The binder covered a patch on a bacterial molybdenum cofactor carrier where a short strand lay beside a glycine-rich loop, bordered by histidines, a tryptophan and several charged side chains.

Target sequence: MQGKHLATVIQIVSGGQTGADRAALDWAIQQGIAHGGWCPRGRRADEAAPIDMRYHLRETPSDEYAQRTEWNVRDSDGTVIFTYASALTGGSALTLQLAQQYQKPALHIHQACEHPADLLLTFLRQHNIHILNIAGPRAASEPDIGPFVIAVLDQALQRIA

Starting minibinder, 89 residues: MKLLPVDLDNFTEEDYQKILKEFLEVFEELAGEDDYVMVELLDKKGDPVLAPQSYPKKTFDEEAFRNHIKSIAKVGGNKIISLKKIKSN

Predicted starting complex, target first:
């Protein structure tokens, strides 16, 4: 079998930050799913070293997180925002605002959601999403976010296997 | 690395098939199964216009590729498609 994808999704984009972004990219790499996206100038994240080159991201002109967040929303078919907490704050709230401005579908999945993998799959199919932007908080803000993202993606992939 | 000038205002199936052929040639040159071809859309200055997408050798899907190229074509104008080999690790 050639090609692996998550329902309608054939490509995953993210910003390369620790936490939700990094988990989504690591997951795509592990599964052999196409990946890409924008990161800030300098490959900036919550680490002293630049984002590792194993993540195939291009730099936005700005070193501000906001520009690469906007361009990842702009350049995808839809966005899923993962949070462990139930409320959207900071960069996650900005991501939702940008999705609304670009009139692109967005879904918020938090740890208290019932059947998060089914929510994800319904969202992907309803909007025929091929390029999925995955966003959420940095690891420093929500240490458990990475494992949560991976668990939901794994469950969704298993339901369609 | 291949650079393919394209007229996205008049994009045809023949244009797609040419891009696919060139992509597959680069793809077959990959040495490792964990290596990638990165596909980018560039303006005339060489600046990226859209987020790049990297395709791993071990899991290529032509339907996925076609959908990506269709998304690229929606940008319009005279652009350059870049196909670049990326070594894993």
């Amino acid at each position: 079998m050639q090609g692996k994808h998550l329902a309608t999704v054939i490509q995953i984009v993210s910003g390369g930050q620790t936490g939700a972004d990094r988990a989504a990219l690591d997951w795509a790499i592990q599964q052999g799913i196409a990946h890409g996206g924008w990161c800030p100038r300098g490959r900036r994240a919550d680490e002293a070293a630049p984002i590792d080159m194993r993540y195939h991201l291009r730099e936005t002109p700005s070193d501000e997180y906001a520009q690469r967040t906007e361009w990842n929303v702009r350049d995808s078919d839809g966005t899923v925002i993962f949070t462990y907490a139930s409320a959207l704050t900071g960069g996650s709230a900005l991501t939702l605002q940008l999705a609304q401005q670009y009139q692109k579908p967005a879904l918020h999945i938090h740890q208290a959601c019932e059947h998060p993998a089914d929510l994800l799959l319904t969202f992907l199919r309803q909007h025929n999403i091929h390029i999925l932007n995955i966003a959420g908080p940095r690891a420093a803000s929500e240490p458990d976010i990475g494992p949560f993202v991976i668990a939901v993606l794994d469950q969704a992939l298993q339901r369609i296997a | 690395m291949k650079l393919l000038p394209v007229d996205l205002d008049n994009f045809t199936e023949e244009d797609y098939q040419k891009i696919l052929k060139e992509f597959l040639e680069v793809f077959e040159e990959l040495a490792g199964e964990d290596d990638y071809v990165m596909v980018e859309l560039l303006d005339k200055k060489g600046d990226p216009v859209l987020a790049p997408q990297s395709y791993p050798k071990k899991t290529f899907d032509e339907e996925a590729f076609r959908n990506h190229i269709k998304s690229i074509a929606k940008v319009g104008g005279n652009k350059i498609i870049s196909l670049k080999k990326i070594k894993s690790n």

At the outset, the binder's third strand and the loop before it ran along target His35 to Trp38. Its second strand reached target His56 and Arg58, and its second helix faced target Ile10 and Gln11. Each round mutated the baseline, meaning the best design so far. Structures and effects on binding were computed, not measured, and reflect how a model judged the interface.

## Round 1: S88A

S88A was predicted to weaken binding. Neither serine nor alanine held a steady target contact from this loop near the binder's C-terminus. Binder Pro52 lost its packing against target Gly37, but the local contacts offered no explanation. The starting design remained the baseline.

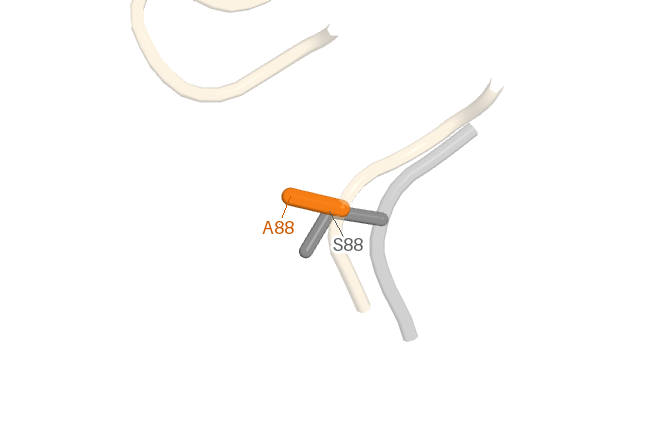
S88A, with the old side chain gray and the new one orange; target residues, blue in close-ups, are too distant to appear here. Dashes in these pictures mark polar contacts in a single prediction; only those that persist from model to model count as bonds in the text.

## Round 2: Y36A

Predicted affinity decreased sharply with Y36A, in the binder's second strand. The tyrosine had rested against target His35 and His56, and without it the binder could not be placed reliably. A methyl group probably could not replace a ring spanning both histidines. Tyr36 was kept.

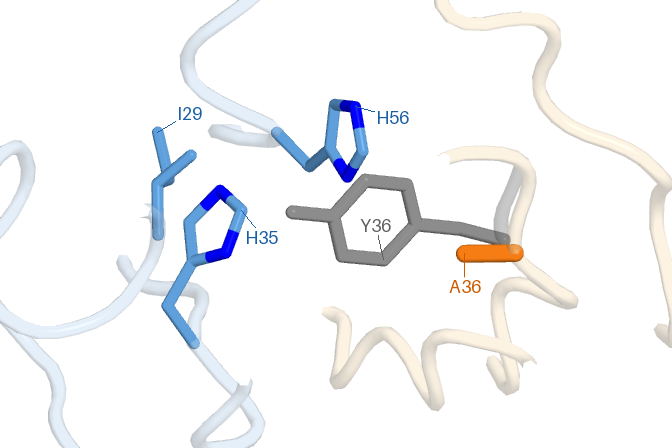
Y36A laid onto the earlier pose, with target Ile29, His35 and His56.

## Round 3: D61N and N67Y

Together, D61N and N67Y were predicted to strengthen binding greatly. In the binder's second helix, Asn67 had only grazed target Ile10 and His130. Tyr67 packed against both, as well as Asp77 and Ile131, and hydrogen-bonded to Asp77. In the preceding binder loop, Asn61 kept the aspartate's contact with target Gly3 but gave up its packing and hydrogen bond with His5. Binder Thr59 also gained contact with target Lys4.

The tyrosine, offering a broad ring and a hydroxyl to a partly polar patch, seemed the likelier contributor, although neither mutation was tested alone. Both entered the baseline.

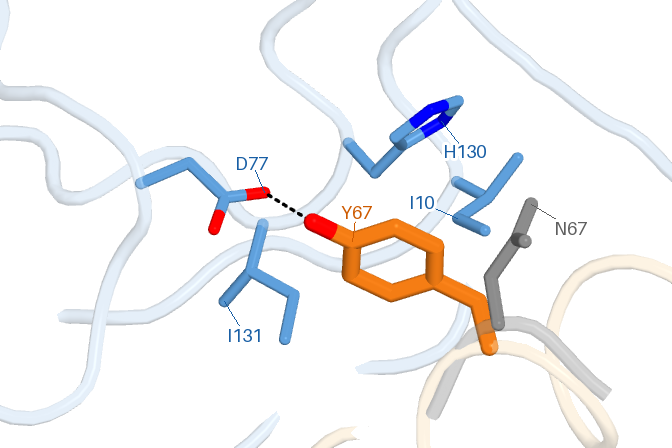
N67Y beside target Ile10, Asp77, His130 and Ile131.

## Round 4: Q53N and P56Q

The predicted effect of Q53N with P56Q, both in the binder's third strand, was strongly negative. Gln53 had packed against and hydrogen-bonded to target Gln11, while Pro56 lay against target Gly32. The variant had no dependable pose and was discarded. Shorter reach at position 53 or the loss of proline's rigidity could have been responsible.

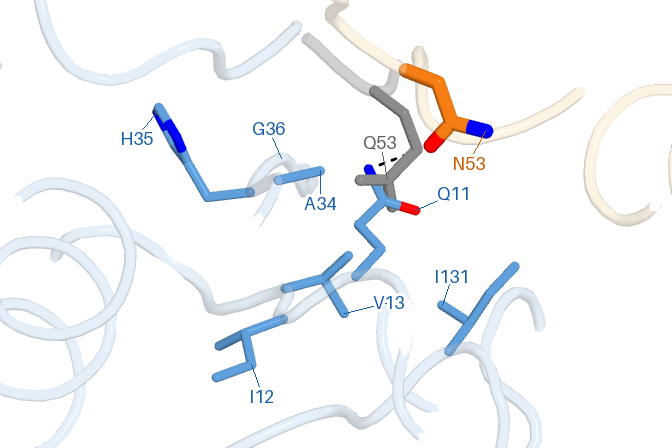
Q53N among target residues including Gln11, Val13, His35 and Ile131.

## Round 5: T59E and A64T

T59E and A64T were predicted to diminish binding severely. Binder loop residue Thr59 had hydrogen-bonded to the backbone of target Gly32. Helical Ala64 had touched target Ile10 and bonded through its backbone to Gln11. No convincing complex emerged, perhaps because glutamate lacked the hydroxyl donor or branched threonine crowded the helix face. The baseline stood.

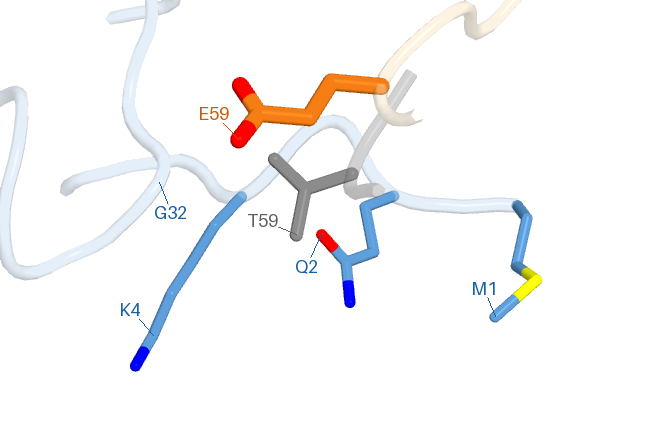
T59E near target Met1, Gln2, Lys4 and Gly32.

## Round 6: I86R

With I86R, in the binder's fourth strand, predicted affinity decreased. Arginine packed against target His56, as isoleucine had, and added a hydrogen bond to the backbone of target Met53, while binder Thr59 lost target Lys4. The extra bond apparently did not repay exchanging a compact hydrophobic group for a flexible, charged one. Ile86 stayed.

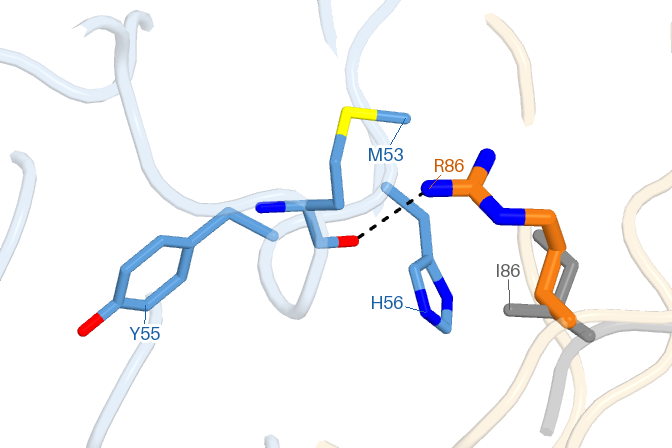
I86R with target Met53, Tyr55 and His56.

## Round 7: Q53Y and A64D

Combining Q53Y and A64D was predicted to weaken binding. Binder Tyr53 still lay against target Gln11 but lacked the glutamine's hydrogen bond. Asp64 kept target Ile10 and traded the backbone bond to Gln11 for packing and a hydrogen bond with His5. Binder Ala51 and Pro52 lost packing against target Asp75 and Gly37, respectively, suggesting a less well seated loop. Either mutation could have caused this, and neither was retained.

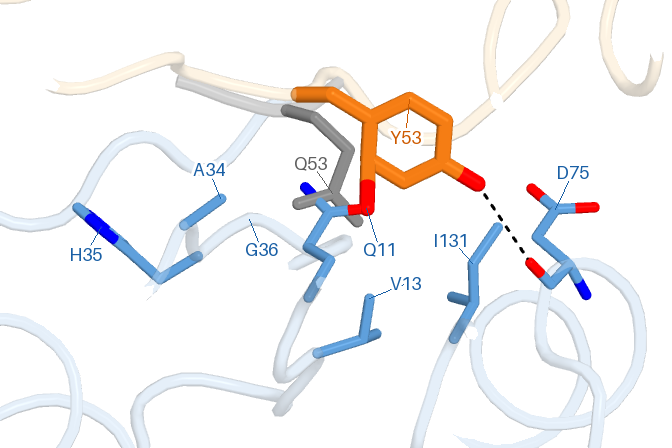
Q53Y with nearby target residues, including Gln11, Val13, His35 and Asp75.

## Round 8: Q53F

Q53F was predicted to boost binding. Binder Phe53 gave up the hydrogen bond to target Gln11 but still packed against that residue, and now reached Val13, His35 and Ile131 too. Covering this largely nonpolar surface with a ring plausibly outweighed both the missing bond and the packing lost between binder Pro48 and target Arg58, and binder Pro52 and target Leu57. Tyrosine had not made these added contacts, whether because of its hydroxyl or the accompanying A64D. Phe53 joined the baseline.

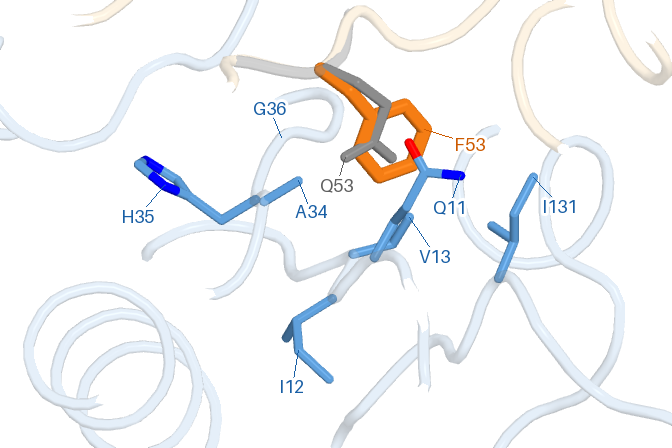
Q53F among target residues including Gln11, Val13, His35 and Ile131.

## Round 9: S71V and I86L

Predicted affinity was essentially unchanged by S71V with I86L. In the binder's second helix, valine merely brushed target Ile131, as serine had. Leu86 preserved the packing against target His56, consistent with either aliphatic isomer serving there. The baseline was left as it was.

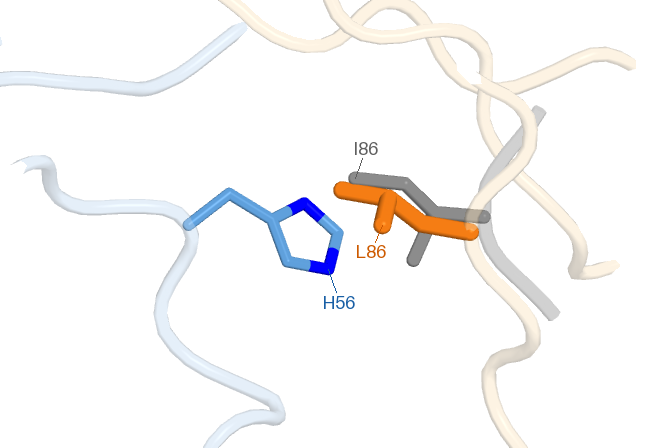
I86L next to target His56.

## Round 10: Y67S and S71T

Y67S and S71T had a strongly negative predicted effect. Binder Ser67 lost the tyrosine's hydrogen bond to target Asp77 and its packing there and on His130 and Ile131, only skimming His5 and Ile10. Thr71 gained target Ile10 and His130, but the binder shifted, and its Tyr36 parted from target His35. A hydroxyl without the ring's reach was probably insufficient, though Thr71 may have contributed. Both mutations were dropped.

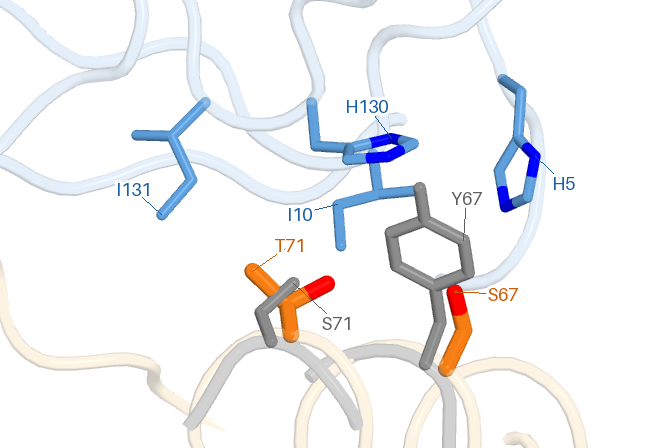
Y67S and S71T, with the old binder laid onto the new pose, near target His5, Ile10, His130 and Ile131.

## Round 11: A51L and K84W

A large decrease in predicted affinity followed A51L and K84W. Binder loop residue Leu51 kept alanine's contacts with target Gly37, Trp38 and Asp75 and added Val13. In the fourth strand, Trp84 removed a positive charge near target Arg58 but scarcely met that residue. The pose moved, breaking the backbone bond between binder Pro52 and target Gly37 and separating binder Phe53 from target Val13. Leucine may have acted as a wedge, although it was not tested alone. The pair was set aside.

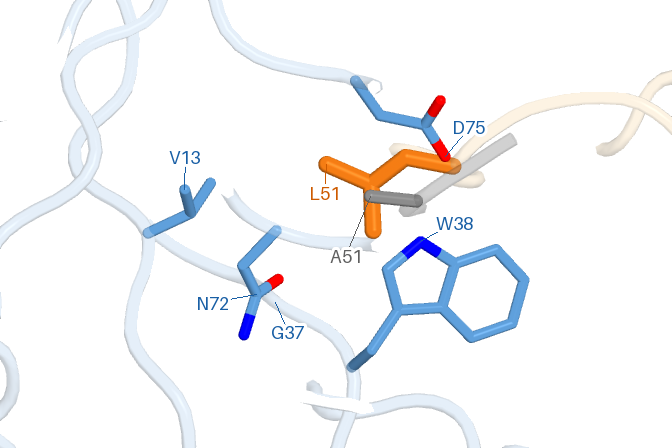
A51L with target Val13, Gly37, Trp38, Asn72 and Asp75.

## Round 12: P52V and N61S

The loop mutations P52V and N61S were predicted to weaken binding greatly. Binder Pro52 had paired its backbone with target Gly37 and packed against Gly37 and Arg58, while Asn61 touched target Thr8. The variant's placement was uncertain. Proline may have held the loop in shape for pairing, but a role for Ser61 could not be excluded. Neither change was kept.

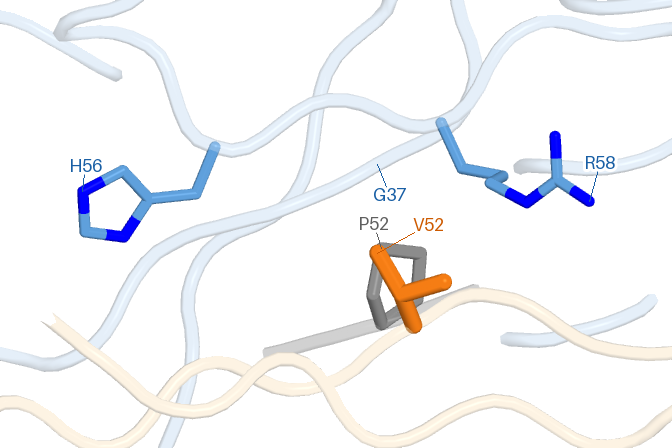
P52V beside target Gly37, His56 and Arg58.

## Round 13: I86K

I86K was predicted to diminish binding sharply. Binder Ile86 had leaned on target His56, whereas lysine found no lasting partner. This might explain why it fared worse than arginine, which carried the same charge but maintained the packing. Isoleucine again remained.

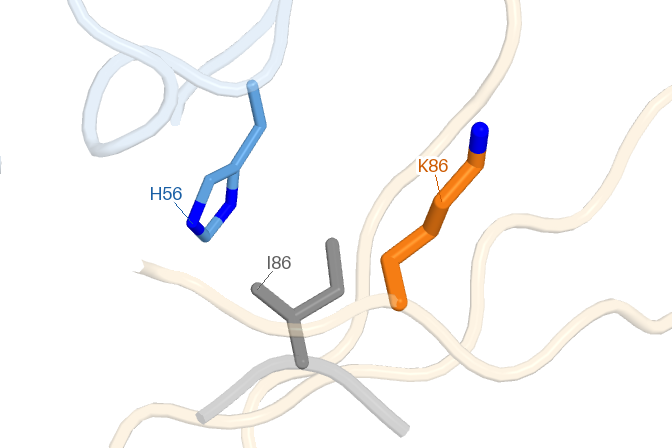
I86K with target His56.

## Round 14: F53K and Y67N

Predicted affinity decreased steeply with F53K and Y67N. Binder Phe53 had covered target Gln11, Val13, His35 and Ile131, and Tyr67 had engaged target Asp77, His130 and Ile131. With both rings gone, no reliable binding arrangement was found. Lost packing around Ile131 was a likely cause, though each mutation's share was unknown. The baseline held.

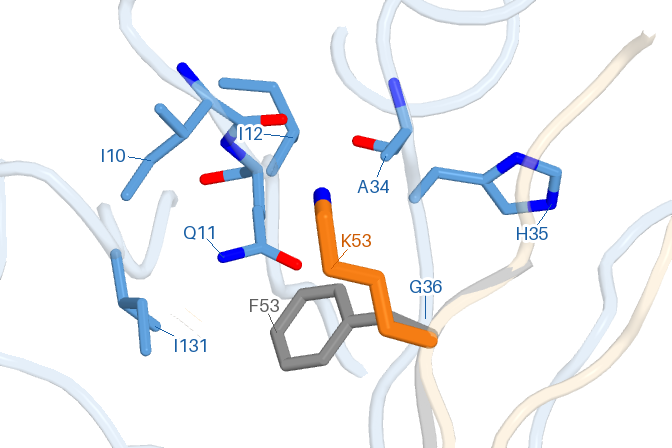
F53K laid onto the earlier pose, with target residues including Gln11, His35 and Ile131.

## Round 15: N61T and A64M

For N61T with A64M, the predicted effect was negative. Binder Thr61 lost the asparagine's contact with target Thr8 and only grazed Gln2 and Gly3. Met64 packed against target Ile10 but lacked alanine's backbone bond to Gln11. Binder Pro52 switched its backbone bond from target Gly37 to Gln11, and Phe53 lost target Val13 and His35. Added bulk on the helix may have disturbed the neighboring strand, though Thr61 could also have mattered. Neither was adopted.

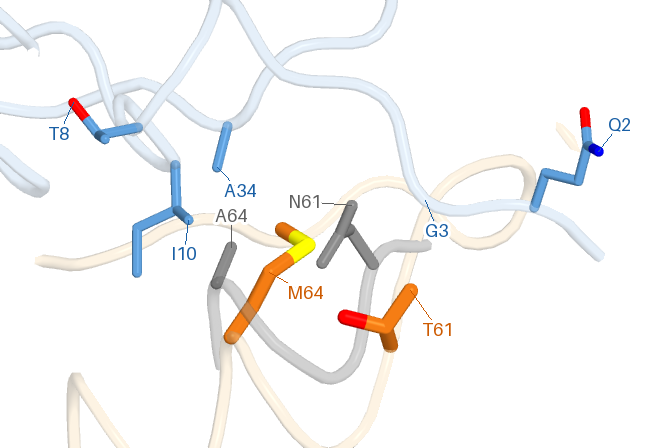
A64M and N61T with target Gln2, Gly3, Thr8, Ile10 and Ala34.

## The resulting design

The best design came from round 8 and carried Q53F, D61N and N67Y. Its interface was modelled with confidence, and it was predicted to bind far more strongly than the starting design.

Final sequence: MKLLPVDLDNFTEEDYQKILKEFLEVFEELAGEDDYVMVELLDKKGDPVLAPFSYPKKTFNEEAFRYHIKSIAKVGGNKIISLKKIKSN

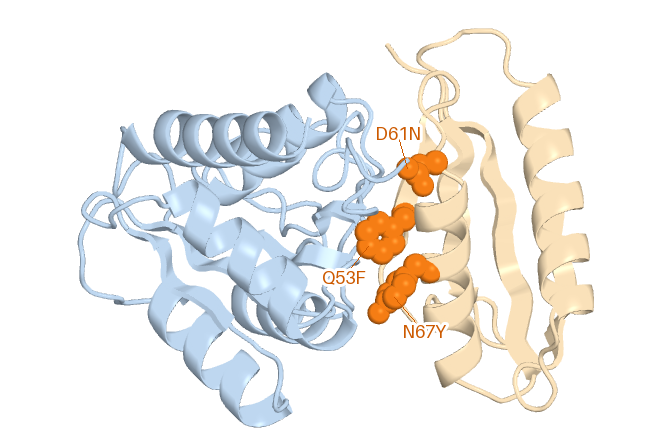
The final complex, with the target pale blue, the binder pale orange and side chains differing from the start as orange spheres.

The predictions favored a binder whose backbone fitted closely along the target's glycine-rich loop, with Pro52 bonded to target Gly37, Ser54 to target His35, and a small Ala51 to target Asp75. Around this segment they favored aromatic side chains: Phe53 over target Val13 and Ile131, Tyr67 reaching target Asp77, and Tyr36 across target His35 and His56. An aliphatic residue suited binder position 86. Binder Glu40 formed a salt bridge with target Arg58, and Tyr55 and Thr59 hydrogen-bonded to target Gln11 and Gly32, though their individual contributions were untested.

The predictions disfavored removing the ring at binder position 36 or placing a positive charge at 86. On the less certain evidence of paired mutations, they also argued against enlarging Ala51 or Ala64, replacing Pro52, and exchanging the rings at 53 and 67 for polar side chains. New contacts were generally a poor trade when they came at the cost of the central backbone pairing and aromatic packing.